A binder for this site had to cover exposed aromatic and aliphatic side chains on a set of strands and loops, while also accommodating the charges and backbone polar groups scattered among them. The target was a viral recombinase family protein, possibly a single domain of it. All structures described here were modelled, and all effects on binding were computed from those models rather than measured.

Target sequence: MKVKYVRVSLKKEATRQHFTDFVFDESMIGVDDLHIITREGFVTVNHLSRDGTRQGKTWPASSVQEITTIL

Starting sequence of the 93-residue helical minibinder: SKSLSEQLDEVFDLRPLSAGERDEKIERYEEIAEKLKGVREAEDPDYYYQAGQHLDAEAAALKRGLAPGSVLSAEQREELKERVAENVDPLLQ

Predicted starting complex, target first:
Amino acid sequence: MKVKYVRVSLKKEATRQHFTDFVFDESMIGVDDLHIITREGFVTVNHLSRDGTRQGKTWPASSVQEITTIL
Amino acid sequence: SKSLSEQLDEVFDLRPLSAGERDEKIERYEEIAEKLKGVREAEDPDYYYQAGQHLDAEAAALKRGLAPGSVLSAEQREELKERVAENVDPLLQ
């Protein structure tokens, strides 16, 4: 699903990472053609980067507390 | 020649901004974010990369008209400054 903005909030107890909220916004440098994909127990955010490659991040759906999007 | 931790301390000043100050702060967040994403020699470089991503999110929030400090918590800002001062500043000398 194409979006202008997405915030992925992780369950605190489900991650060992230092940050629990990940924001992607098409107003960011190097964030174009932003998509969120929920498939087969995973949440993936990907976008076209400044160097022409697609970059992204994937989390188990069980680790995600909330997803906020702006279309 | 300010250290990276000093640059973070300055950009984490959350006072209300005039329009010109807002544009300047956006650029400063983005500049610091680029430096953090390039940190590779410190222990746990993924932490600094993700911190850089969060500074880009702060800049994006300012572009949308939100107040400074809408993404990182006070605790996260203090931790980042402390980690950069201890583990990154010495490497960037």

Each step applied one or more replacements to the working design, the best binder found up to that point, and was judged against it. Target residues are identified as such throughout, and all others belong to the binder.

The first step, Q53H/L80I, changed positions in helices 3 and 4 that had no stable contact with the target. For binding, the pair was predicted to be beneficial. H53 hydrogen-bonded to the backbone of target V23 and lay against target F24 and M28, while I80 reached target F19. Both plausibly buried more hydrophobic surface, although their contributions were not separated, and both were carried forward.

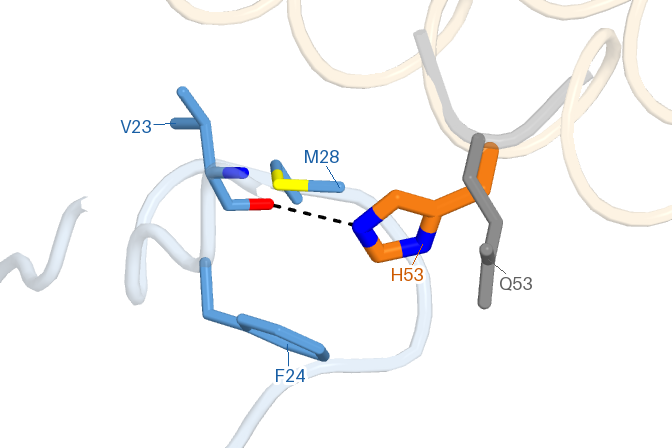
Q53H beside target V23, F24 and M28, with the old side chain in gray, the new one in orange and target residues in blue. The close-ups each come from a single predicted structure, whose polar contacts are dashed; the discussion ignores those that don't recur across predictions.

H53N then replaced the histidine that touched target V23, F24 and M28. According to the model, this variant probably bound less strongly. Asparagine only grazed target M28 and made no backbone hydrogen bond, suggesting that a small amide could not cover the surface that the ring had covered. H53 was retained.

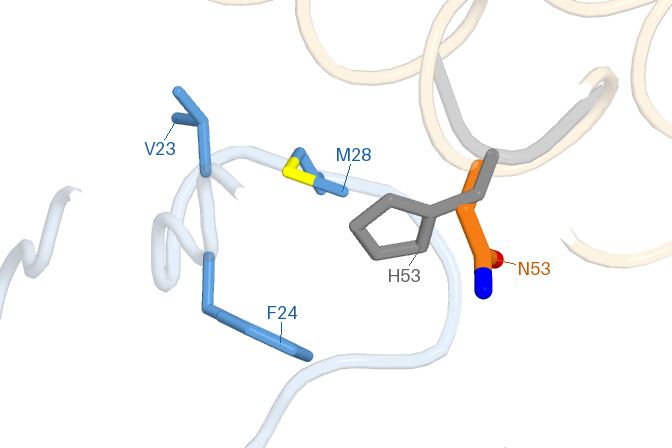
H53N beside target V23, F24 and M28.

I26L/H54A paired a change at a non-contacting position in helix 2 with removal of a ring that rested on target F19 and F22 and hydrogen-bonded to the backbone of target D21. If tested, the variant was expected to fall far behind the working design. No reliable bound arrangement emerged. Loss of the histidine's packing and hydrogen bond was the likelier cause, though H54A was never examined alone.

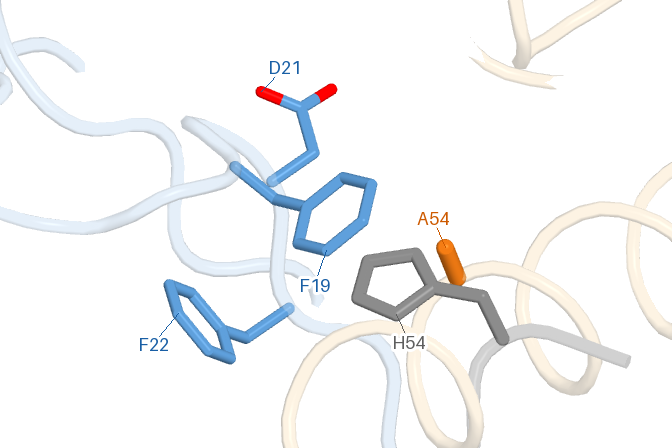
H54A beside target F19, D21 and F22.

K63H altered the helix 3 lysine that touched target S27 and hydrogen-bonded to its backbone. In the prediction, the mutant looked like a large setback. H63 held no persistent contact, probably because histidine lacked the reach and flexibility with which lysine presents its amine to a backbone carbonyl.

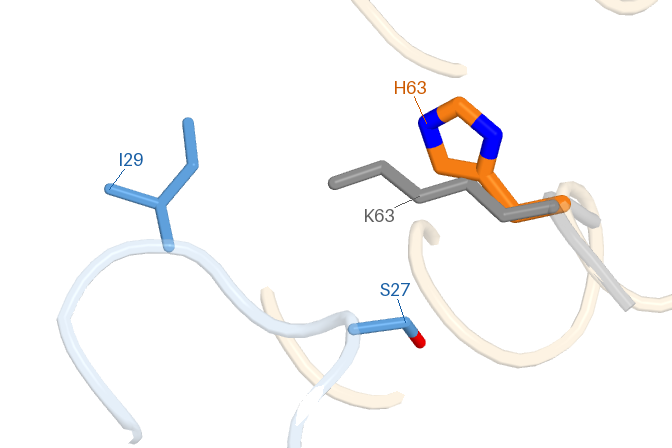
K63H beside target S27 and I29.

E30K/D44E/K63Q changed the same lysine, together with E30 in helix 2, which lay against target I29, and the loop residue D44, which had no stable contact in the working design. The computed effect seemed to hurt binding. None of the new side chains engaged the target, and although the S70 backbone gained a hydrogen bond to target R7, packing by A57 on target M28 and by R64 on target D25 disappeared. The losses presumably outweighed the gains.

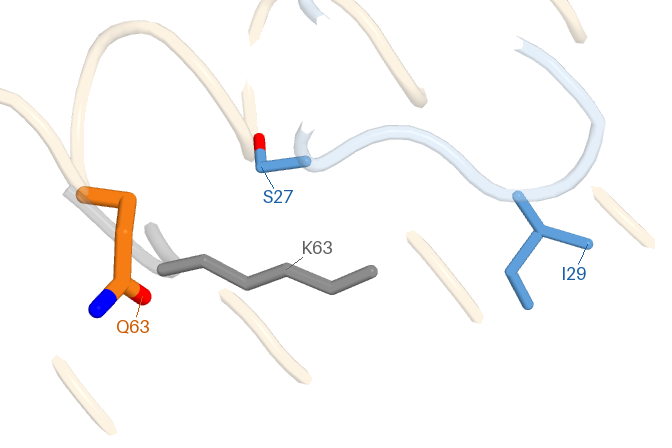
K63Q beside target S27 and I29.

Q76N shortened a helix 4 side chain that only brushed target F19. Its predicted effect on binding was beneficial. N76 hydrogen-bonded to the backbone of target H18 and settled against target F19. Because both residues carry the same amide, the gain was probably geometric, with one fewer methylene placing that group where the target loop could use it. Q76N joined the working design.

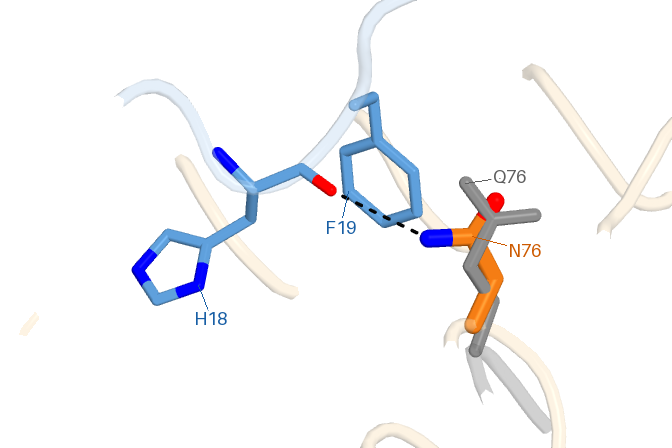
Q76N beside target H18 and F19.

Y49R replaced a helix 3 tyrosine in marginal contact with target Q55. The variant was predicted to bind about as strongly as before. R49 found no lasting partner, and a salt bridge that appeared between E34 and target R50 brought no evident net gain. Position 49 seemed peripheral, and the tyrosine stayed.

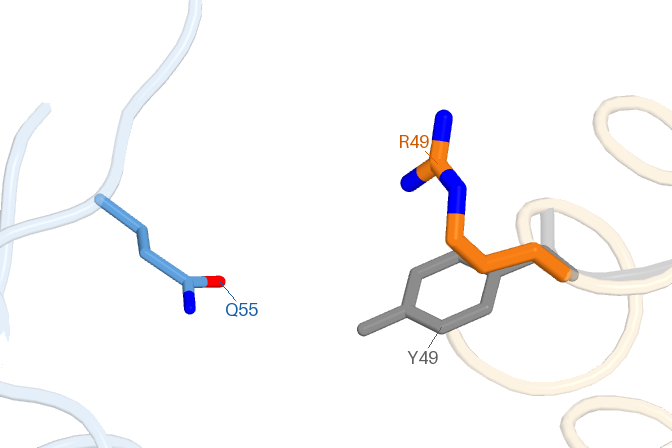
Y49R beside target Q55.

H53E/H54Y/N76D changed three residues that hydrogen-bonded to the target backbone, at V23, D21 and H18 respectively, and that each lay against a target phenylalanine. In a test, this variant would be expected to trail the working design by a wide margin. It could not be placed on the target with confidence. Carboxylates cannot ordinarily donate hydrogen bonds and are costly to bury, and tyrosine may have been too large, but these possibilities could not be distinguished.

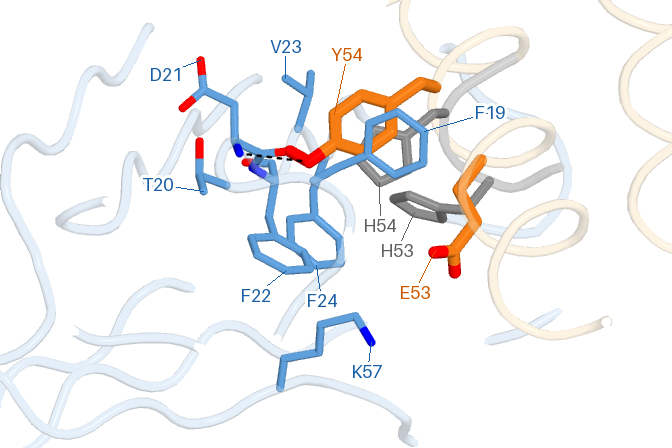
H54Y and H53E beside target residues F19 through F24 and target K57.

A60L enlarged a helix 3 alanine that sat against target D25 and M28. As modelled, the mutant looked like a major step backward. Leucine touched the same two residues, but A57 lost target V23 and M28, and K63 lost its hydrogen bond to target S27. The added bulk probably held the helix away from the surface, at the expense of neighbours on either side.

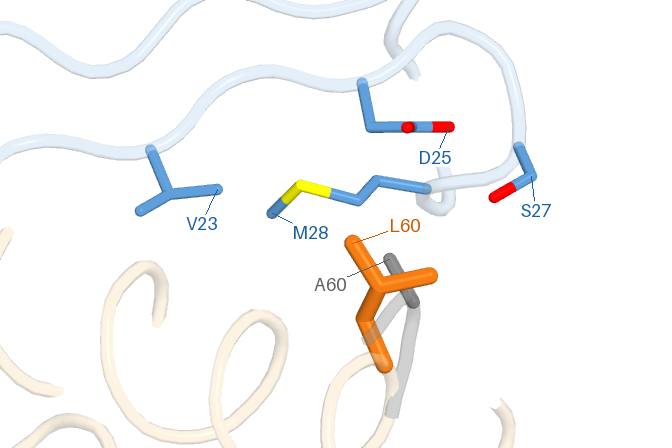
A60L beside target V23, D25, S27 and M28.

A51D/V71I/E79S altered a helix 3 alanine that grazed target F19, a loop valine resting on target V23, and a helix 4 glutamate hydrogen-bonded to target H18. In the calculation, the combination seemed to hurt binding severely. D51 pressed against target F19, I71 disengaged, and S79 only skimmed target Q17. Y47 also lost target F19, and R83 its bond to target H18. A carboxylate against a phenyl ring and the loss of polar partners could both have contributed.

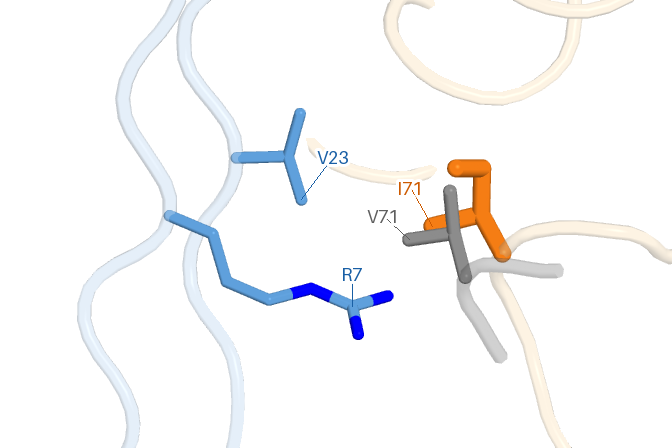
V71I beside target R7 and V23.

Y47W/L72Y enlarged two residues that touched target F19, the first in helix 3, where it also met target H18, and the second in a loop. For predicted binding, the pair was inconsequential. W47 kept target F19, while Y72 moved to target V23 and hydrogen-bonded to its backbone. H54, however, lost target F22, and N76 lost target F19. Gains and losses apparently cancelled, and neither replacement was kept.

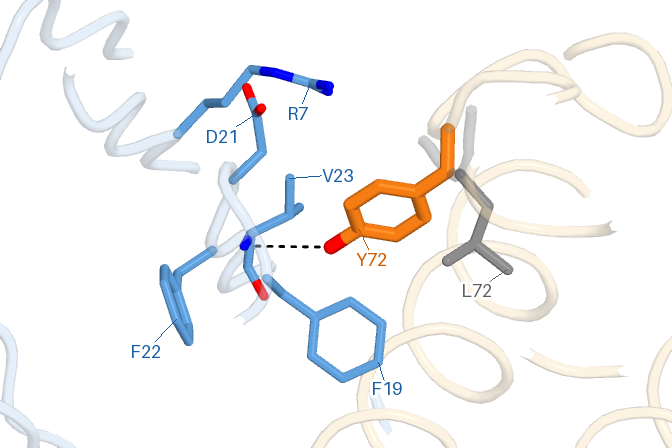
L72Y beside target R7, F19, D21, F22 and V23.

E30L/R83T replaced the glutamate lying against target I29 and the helix 4 arginine hydrogen-bonded to target H18. The model indicated that this variant probably bound much less strongly. Despite its hydrophobicity, L30 scarcely reached target I29, while T83 made no stable contact and K63 lost its bond to target S27. Weakened attachment to two target loops at once may explain the size of the effect.

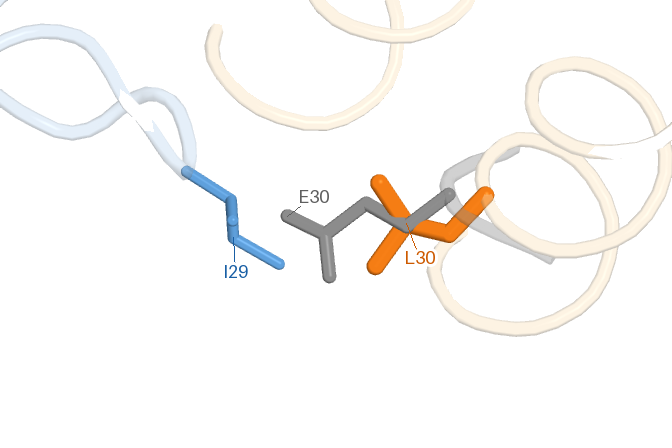
E30L beside target I29.

D56L/A60H changed a helix 3 aspartate that brushed target M28 and the alanine seated on target D25 and M28. If tested, it was expected to come out behind the working design. H60 kept the alanine's partners and added a hydrogen bond to target S27, while L56 made only glancing contacts. Yet H53 lost target M28, A57 lost target V23, and K63 lost its backbone bond. As with A60L, a larger residue at position 60 appeared to displace its neighbours.

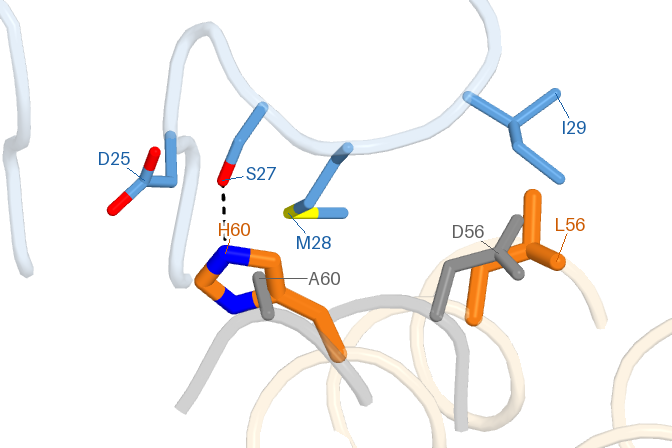
A60H and D56L beside target D25, S27, M28 and I29.

E27A/E43P/Q50E combined two non-contacting positions, in helix 2 and a loop, with a helix 3 glutamine that lay against target F19. The modelled mutant looked like an improvement. E50 preserved that packing and formed a salt bridge with target K57, and E34 paired with target R50, while A27 and P43 remained out of contact. Better charge complementarity was a plausible reason, although effects on the binder's own conformation could not be excluded. All three replacements were carried forward.

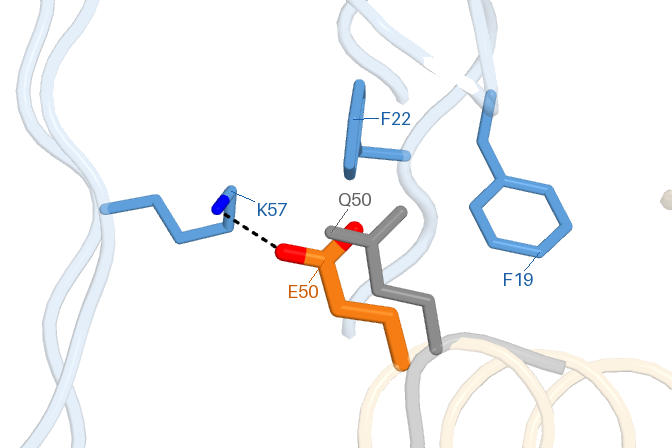
Q50E beside target F19, F22 and K57.

N76V replaced the asparagine that bonded to the backbone of target H18 and touched target F19. By prediction, the change seemed to hurt binding. Valine retained the packing but could not form the hydrogen bond, and the bond from the S70 backbone to target R7 also disappeared. This supported the inference that a well-placed amide offered more here than hydrophobic contact alone.

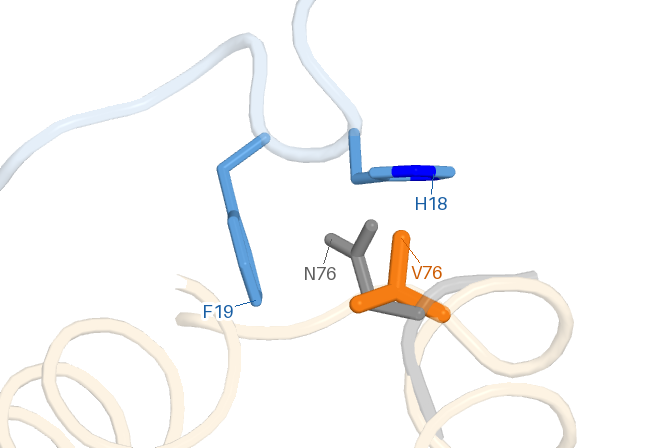
N76V beside target H18 and F19.

I26L/Y49F/N87R made one change in each of helices 2, 3 and 4, where the only prior contact was a faint one between Y49 and target Q55. The set was computed to be harmful to binding. None of the new residues engaged the target, and the contacts did not explain the decline.

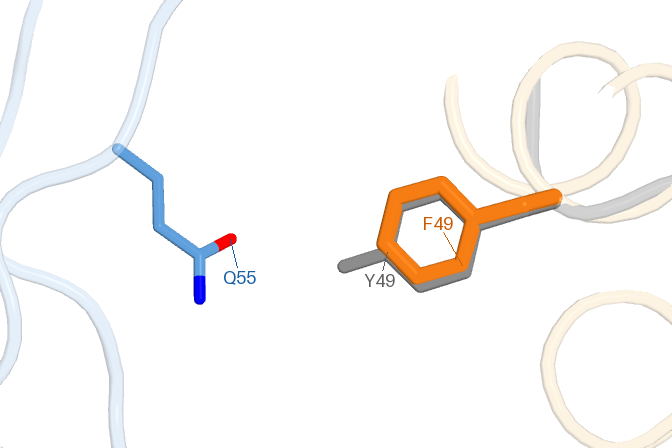
Y49F beside target Q55.

K63N placed a short amide where lysine had hydrogen-bonded to the backbone of target S27. The variant was predicted to bind less strongly. N63 merely brushed that serine. Histidine, glutamine and asparagine had now each failed to reproduce the bond, which suggested a need for the length of lysine, its charge, or both.

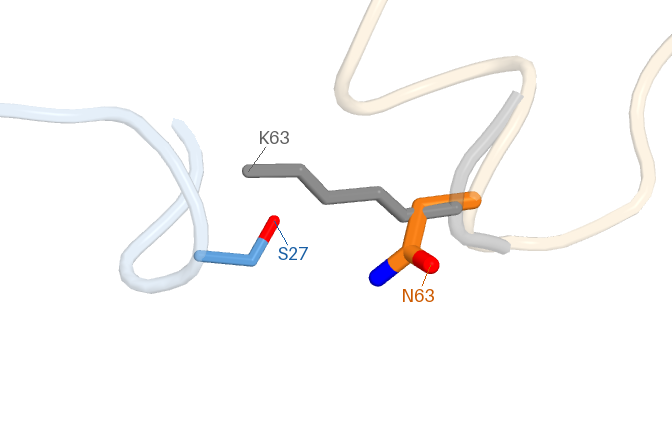
K63N beside target S27.

H53F substituted a nonpolar ring for the histidine that bonded to the backbone of target V23 and covered target F24 and M28. In a test, it would be expected to finish level with the working design. F53 gave up the hydrogen bond but kept both packing partners and added target V31. The extra hydrophobic contact probably compensated, implying that ring packing was the shared useful feature. H53 remained in place.

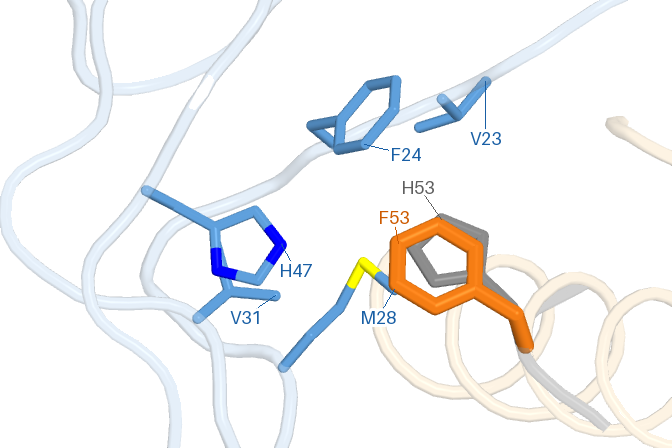
H53F beside target V23, F24, M28 and V31.

E50A/D56A removed two helix 3 carboxylates, from the glutamate that met target F19 and K57 and the aspartate that grazed target M28 and I29. In the model, the mutant looked like a substantial step backward. A50 still touched target F19 but had no salt bridge, and A56 still brushed target M28. Loss of the pairing with target K57 was the most evident explanation, although a contribution from D56A remained possible.

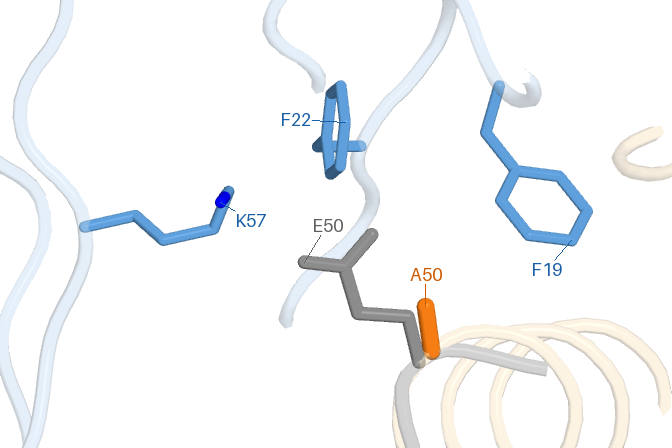
E50A beside target F19, F22 and K57.

The best design overall was therefore the one obtained at the fourteenth step, carrying E27A/E43P/Q50E/Q53H/Q76N/L80I. It was predicted to bind far better than the starting design, and its interface was modelled with confidence.

Final sequence: SKSLSEQLDEVFDLRPLSAGERDEKIARYEEIAEKLKGVREAPDPDYYYEAGHHLDAEAAALKRGLAPGSVLSAENREEIKERVAENVDPLLQ

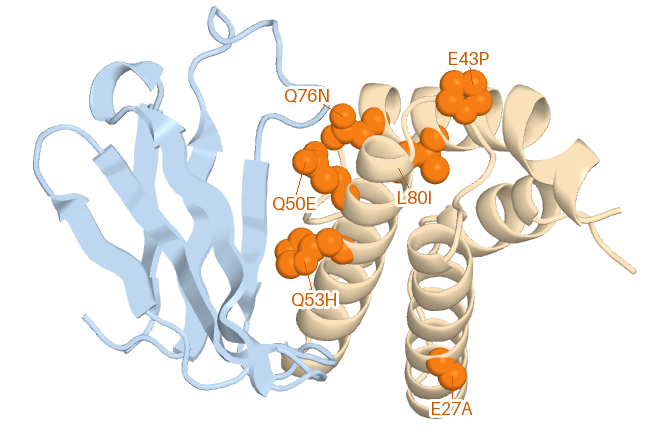
The whole final complex, with the target in pale blue, the binder in pale orange and side chains that differ from the start as orange spheres.

Taken together, the predictions favored a binder that laid helix 3 closely along the target and combined hydrophobic packing with hydrogen bonds to the target backbone. Target F19 was surrounded by binder Y47, E50, H54, L72, N76 and I80, while target F24 and M28 were best served by a ring at binder position 53, either histidine or phenylalanine. The preferred backbone partners were lysine at 63 for target S27, asparagine at 76 for target H18 and, on the evidence of combined replacements only, histidine at 54 for target D21. The favored design also matched charges, pairing E50 with target K57, E34 with target R50 and R64 with target D25, and it kept E30 against target I29, V71 against target V23, and E79 and R83 bonded to target H18.

The predictions disfavored shorter substitutes for K63, a small amide at 53 and valine at 76. Less directly, they argued against removing the carboxylate at 50 or introducing one at 51, 53 or 76. At position 60 they favored a side chain as small as alanine, since both larger residues kept their own contacts while the neighbouring positions on the helix lost theirs.